Client: Which surface of the target does this nanobody cover?

Consultant: A patch of helices and adjoining loops on a helix-turn-helix transcriptional regulator from Eubacteriales. All structures and binding outcomes here are computed predictions, not measurements.

Client: The target is: MTYNDNIKRLREQHGMSQAEVANAIGVSKAAVCGWELGNKTLSIANLCCLADLFLVTTDEILGRRSK

The starting nanobody is: EVQLQASGGGLVQAGGSLRLSCAASGRTDDIFMMAWFRQAPGKEREFVTAIFWSSGSASYTDSVKGRFTISRDNAKNTVYLEMNSLKPEDTAVYYCATNTMVYDGGGGVKGYDVYWGQGTQVTVSS

Folding the sequences together gives this model.
Amino acid sequence: MTYNDNIKRLREQHGMSQAEVANAIGVSKAAVCGWELGNKTLSIANLCCLADLFLVTTDEILGRRSK
Amino acid sequence: EVQLQASGGGLVQAGGSLRLSCAASGRTDDIFMMAWFRQAPGKEREFVTAIFWSSGSASYTDSVKGRFTISRDNAKNTVYLEMNSLKPEDTAVYYCATNTMVYDGGGGVKGYDVYWGQGTQVTVSS
């Protein structure tokens, strides 16, 4: 649940549509939509790519405290 | 490898203005986005603004909209942050960051490499 909201927040913060995020990391728009709705699990590879795309840590996406 | 050099920080009174710059050097061919983040004492680092390199399209966090403007000079691989109407709550270390596209041998984007500059201190006194 936490990462669903964080992906949407970060995407909107960066002014990107779901289609633009999908193109930027090489997934379908449906995958991005599914992550934001909680209908699909987020792979580790996609988690890392989203973090690099948004210039945040994976912990920020996952909603975990910094060490 | 990309190196980022940020400059322009300083001390200013509330209502004042500052201009930050961040110059990228090294392997800059595939810059996707350049961004500014800031970290105030005792707080988590937060997004301030970003500019997409090819389109020039920019985004801003709500607290700086209308006061801050990001711009780019592609020829110099440099971004600028014009900060106006500064408030004490804008006091922070400001970091520039960039990501560069990494391609898979077929021309698709495989992922991104991320680079951070050193911070520059901005202090806004009341």

Where do they meet?

Consultant: Numbering sequentially, not by an antibody scheme, the nanobody's CDR loops and framework cover target Gln13, His14, Met16, Ala24, Cys49, Asp52, Leu53 and Leu55. Every swap is in the binder, and each mutant is compared with the reference, the best design so far.

Client: What does p.Ser59Arg/p.Tyr112Lys do?

Consultant: Predicted affinity decreases sharply. In CDR2, Ser59 hydrogen-bonds to the target's Gln13 backbone and touches His14. In CDR3, Tyr112 bonds to the target's Ala24 backbone and lies against Ala24, Cys49, Asp52 and Leu53. Long, charged replacements may fit poorly, but the mutant has no reliable pose, and neither swap can be blamed alone.

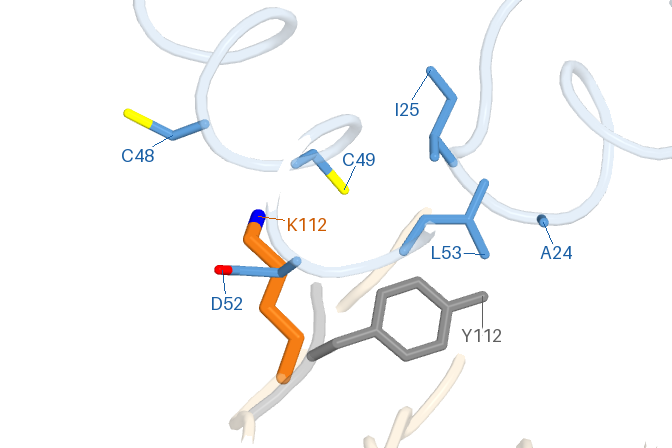
Swap p.Tyr112Lys overlaid on the earlier pose, with the old side chain gray, the new orange, and target Ala24, Cys49, Asp52 and Leu53 blue. Here and below, any dashes link polar atoms that lie close in one sampled model; the text goes by what most predictions agree on, which may be fewer bonds.

Client: And p.Gly111Arg?

Consultant: It is a better predicted binder and becomes the reference. Both glycine and arginine at this CDR3 position merely graze target Cys49, so the contacts don't explain the gain.

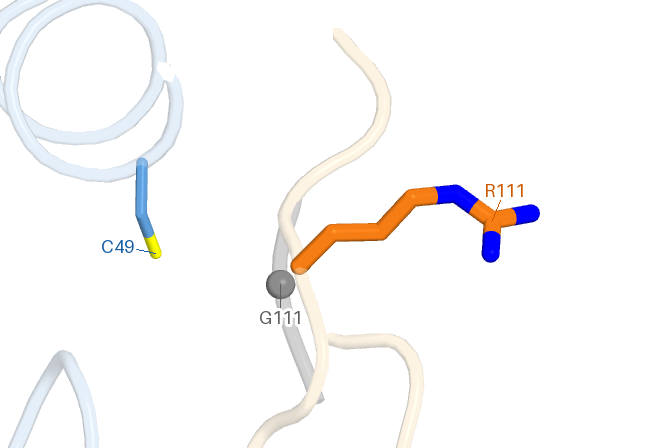
Swap p.Gly111Arg beside target Cys49.

Client: What about p.Gly108Lys/p.Lys110Arg?

Consultant: The modelled interaction gets weaker, so the reference stays. Neither CDR3 position holds a steady contact beforehand. Now Lys108 rests on target Gly26 and hydrogen-bonds to its backbone, while Arg110 brushes target Cys49. These added contacts leave the loss unexplained.

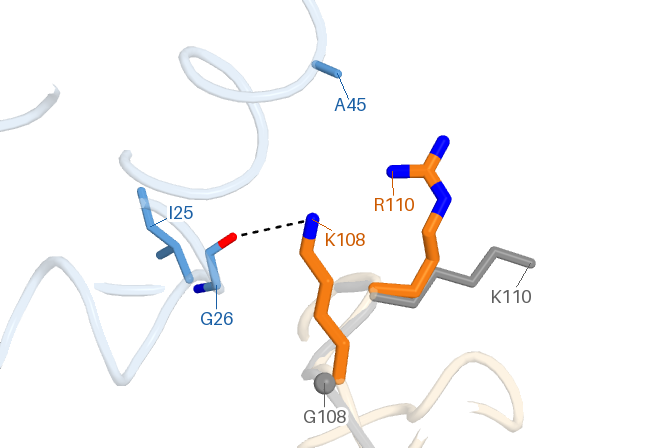
Swaps p.Gly108Lys/p.Lys110Arg with target Ile25, Gly26 and Ala45.

Client: How does p.Asn99Val/p.Tyr112Ser fare?

Consultant: It is a poorer predicted binder. Asn99, in CDR3, hydrogen-bonds to the backbone of target Asp52 and Leu53 and touches Leu55; valine touches all three, but its side chain cannot hydrogen-bond. Ser112 trades tyrosine's broad coverage for a bond and contact with target Asp52 alone. Binder Ala97, Met101 and Tyr103 gain contacts with target Leu55, Leu53 and Ala24 respectively, apparently without compensating.

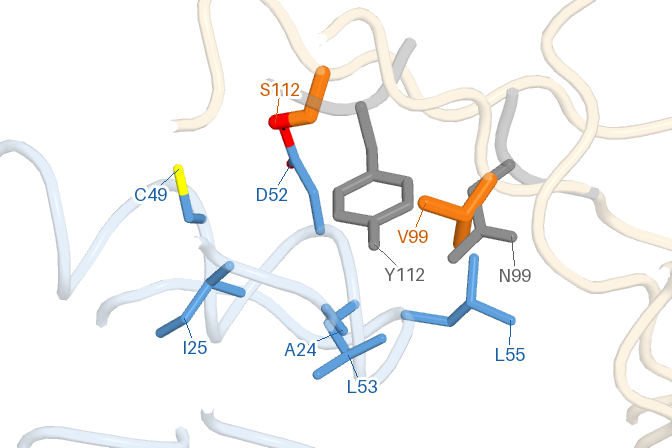
Swaps p.Asn99Val/p.Tyr112Ser with target Ala24, Asp52, Leu53 and Leu55.

Client: What happens with p.Phe52Asn/p.Tyr112Arg?

Consultant: Predicted affinity decreases greatly. Phe52, in CDR2, leans on target Met16, a contact asparagine loses. Arg112 still meets target Cys49 and Asp52 but gives up Ala24 and Leu53. The binder shifts, and its Met101 reaches target Leu53. Losing either aromatic ring could contribute.

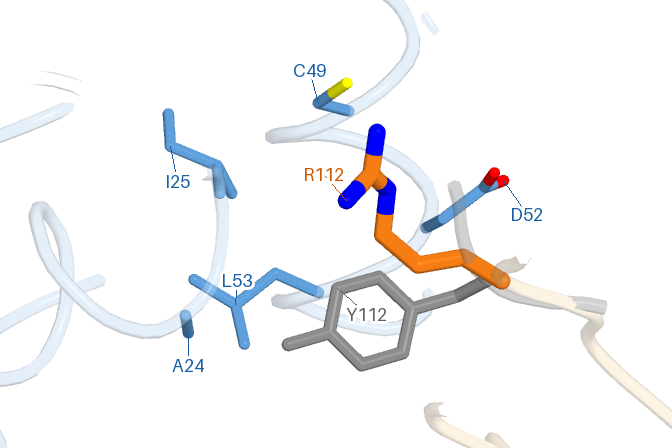
Swap p.Tyr112Arg with target Ala24, Cys49, Asp52 and Leu53.

Client: And p.Met33Lys/p.Lys110Arg?

Consultant: The modelled interaction gets stronger, and both swaps join the reference. Met33, in CDR1, sits against target His14 and Leu55. Lysine keeps the His14 contact and adds hydrogen bonds to that histidine and the target's Leu53 backbone, plausibly because its amine suits these polar partners. Position 110 has no steady contact before or after, though the pairing prevents crediting Lys33 alone.

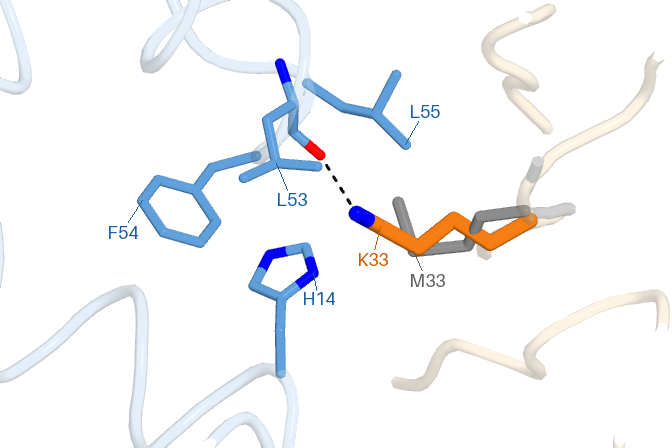
Swap p.Met33Lys with target His14, Leu53, Phe54 and Leu55.

Client: What comes of p.Ser59His/p.Val114Phe?

Consultant: A much poorer predicted binder, with no dependable pose. In the reference, Ser59 bonds to the target's Gln13 backbone, and Val114, in CDR3, nestles against target Asp52 and Leu55. Both replacements are bulkier, so crowding is a possible cause.

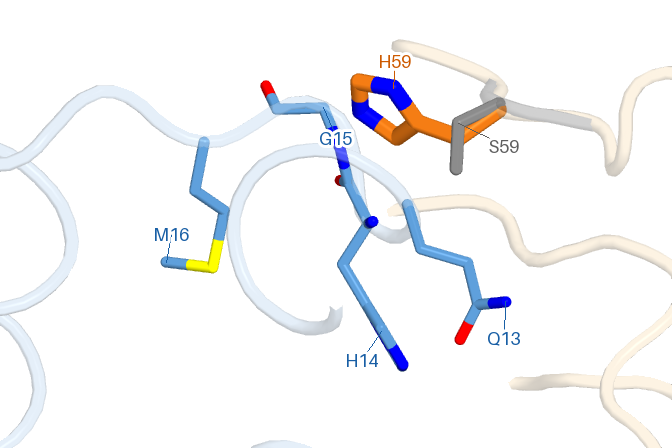
Swap p.Ser59His overlaid on the earlier pose, with target Gln13, His14, Gly15 and Met16.

Client: How about p.Val102Ser/p.Tyr103Arg?

Consultant: Predicted affinity is about the same, so neither is kept. These CDR3 positions make no lasting target contact in either form. Elsewhere, binder Ser59, Val109 and Arg110 gain contacts with target His14, Cys49 and Ile25 respectively, while Tyr112 leaves target Asp52, to little net effect.

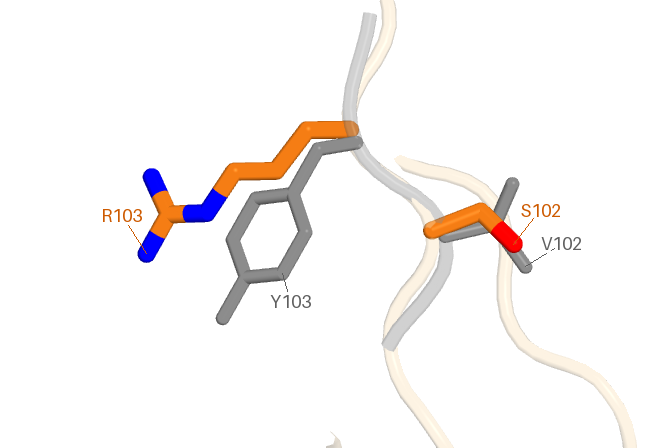
Swaps p.Val102Ser/p.Tyr103Arg, with no target residue near enough to draw.

Client: What does p.Gly108Lys do by itself?

Consultant: The modelled interaction is essentially unchanged, and the reference stands. Neither residue engages the target steadily; the earlier lysine bond to target Gly26 does not recur in this background.

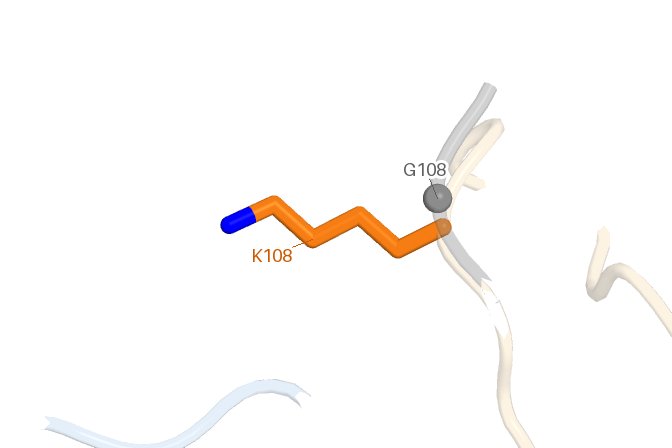
Swap p.Gly108Lys, with no target residue near enough to draw.

Client: And p.Tyr103Arg/p.Val109Arg?

Consultant: It is a comparable predicted binder and isn't carried forward. Position 103 stays unengaged, while Arg109 gains a hydrogen bond to target Asn46 where valine has no steady partner. Again, binder Ser59 adds a bond to the target's His14 backbone and Tyr112 loses target Asp52. Extra hydrogen bonds need not raise predicted affinity.

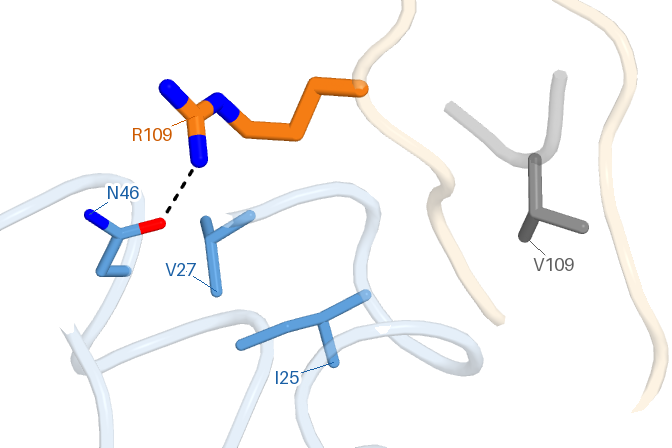
Swap p.Val109Arg, with the old binder overlaid on the new pose, near target Ile25, Val27 and Asn46.

Client: What about p.Asn99Lys/p.Val109Gly?

Consultant: Predicted affinity decreases steeply, and the mutant cannot be placed reliably. Lysine may be too long to reproduce Asn99's bonds to the target backbone at Asp52 and Leu53. Val109 has no regular contact to lose, but glycine could also loosen the loop.

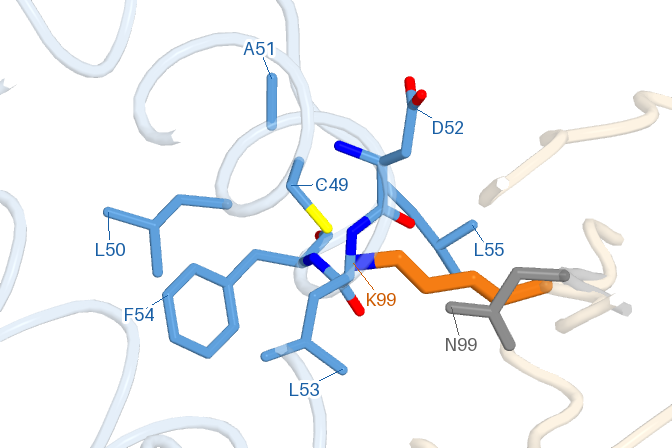
Swap p.Asn99Lys overlaid on the earlier pose, with target Asp52, Leu53 and Leu55.

Client: How does p.Ala50Asn/p.Phe52Met do?

Consultant: Predicted affinity increases, making this the reference. In CDR2, Ala50 hardly reaches target His14, whereas asparagine presses against it and forms a hydrogen bond. Met52 preserves phenylalanine's nonpolar contact with target Met16. Binder Phe32 also gains target Met16 and Ala24, and Lys33 gains target Leu55. The fit seems closer, though either swap could be responsible.

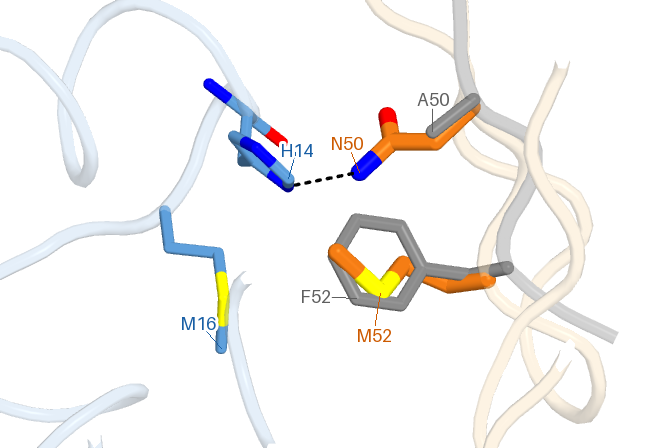
Swaps p.Ala50Asn/p.Phe52Met with target His14 and Met16.

Client: And p.Asn99His?

Consultant: The modelled interaction gets far weaker, leaving no trustworthy pose. This mutant isolates position 99. Histidine can hydrogen-bond, but its ring probably cannot match asparagine's geometry against the backbone of target Asp52 and Leu53. That reading also fits the valine and lysine mutants.

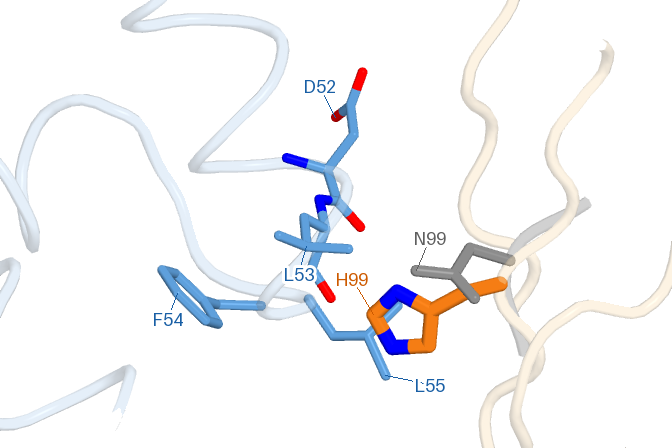
Swap p.Asn99His overlaid on the earlier pose, with target Asp52, Leu53, Phe54 and Leu55.

Client: What happens with p.Arg110Leu/p.Arg111Glu?

Consultant: This is a far poorer predicted binder, and its placement is uncertain. In the current reference, Arg110 rests on target Ala24 and Ile25, while Arg111 skims target Cys49. The swaps remove two positive charges and add a negative one, perhaps unfavorable near target Asp52, but their effects can't be separated.

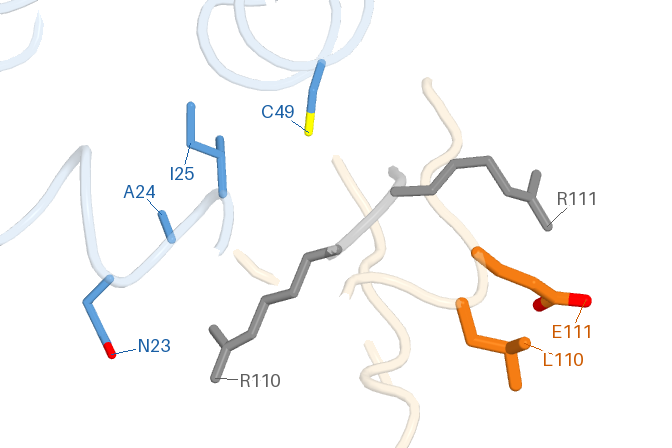
Swaps p.Arg110Leu/p.Arg111Glu overlaid on the earlier pose, with target Asn23, Ala24, Ile25 and Cys49.

Client: How about p.Tyr112Asp?

Consultant: Predicted affinity decreases drastically, with no convincing pose. Tyr112 bonds to the target's Ala24 backbone and covers Ala24, Cys49 and Leu53. Short, charged aspartate probably cannot cover this largely nonpolar patch. The lysine, serine and arginine mutants also lack the ring, and here the swap stands alone.

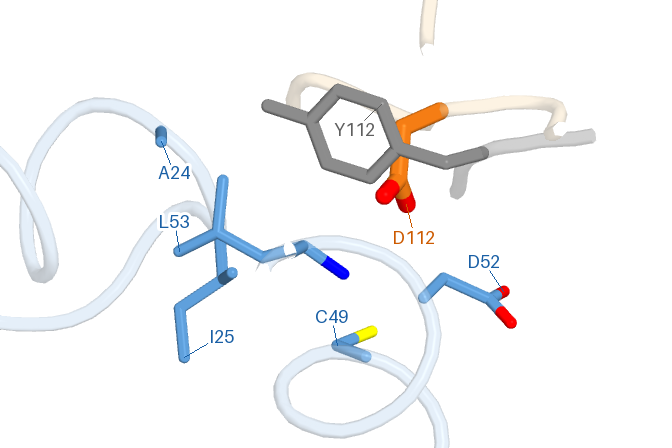
Swap p.Tyr112Asp with target Ala24, Cys49, Asp52 and Leu53.

Client: And p.Gly107Ser?

Consultant: The modelled interaction hardly changes, so the reference stays. Neither glycine nor serine at this CDR3 position keeps contact with the target.

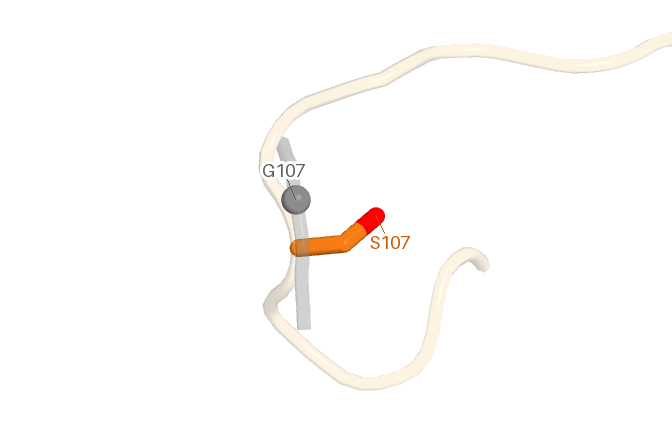
Swap p.Gly107Ser, with no target residue near enough to draw.

Client: Which design is best overall?

Consultant: The one carrying p.Met33Lys/p.Ala50Asn/p.Phe52Met/p.Lys110Arg/p.Gly111Arg, a far better predicted binder than the start, with a confidently modelled interface.

Its sequence is: EVQLQASGGGLVQAGGSLRLSCAASGRTDDIFKMAWFRQAPGKEREFVTNIMWSSGSASYTDSVKGRFTISRDNAKNTVYLEMNSLKPEDTAVYYCATNTMVYDGGGGVRRYDVYWGQGTQVTVSS

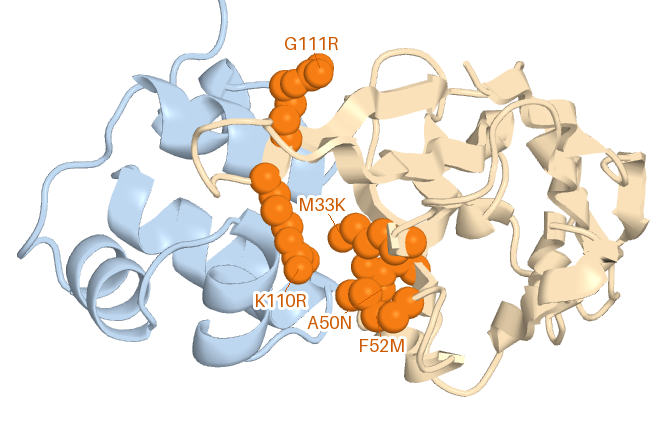
The whole final complex, with the target pale blue, the binder pale orange, and side chains that differ from the start as orange spheres.

Client: So what does this target want from a binder?

Consultant: The predictions favor asparagine at binder position 99, bonding to the target's Asp52 and Leu53 backbone, and tyrosine at 112, covering target Ala24, Cys49 and Leu53. Single swaps support both. Paired swaps suggest polar partners around target His14, namely binder Lys33, Asn50 and a small Ser59, plus a nonpolar residue at 52 for target Met16. Arginine is favored at binder 111, for unclear reasons.

Binder Phe37, Val114 and Trp116 surround target Leu55, binder Phe32, Phe47 and Arg110 add packing, and binder Glu44 forms a salt bridge with target Arg65, though none is tested alone.

The predictions argue against replacing binder Asn99 or Tyr112, enlarging 59 and 114 together, or exchanging the arginines at 110 and 111 for leucine and glutamate. The swaps at binder 102, 103 and 107 to 109 offer no predicted gain.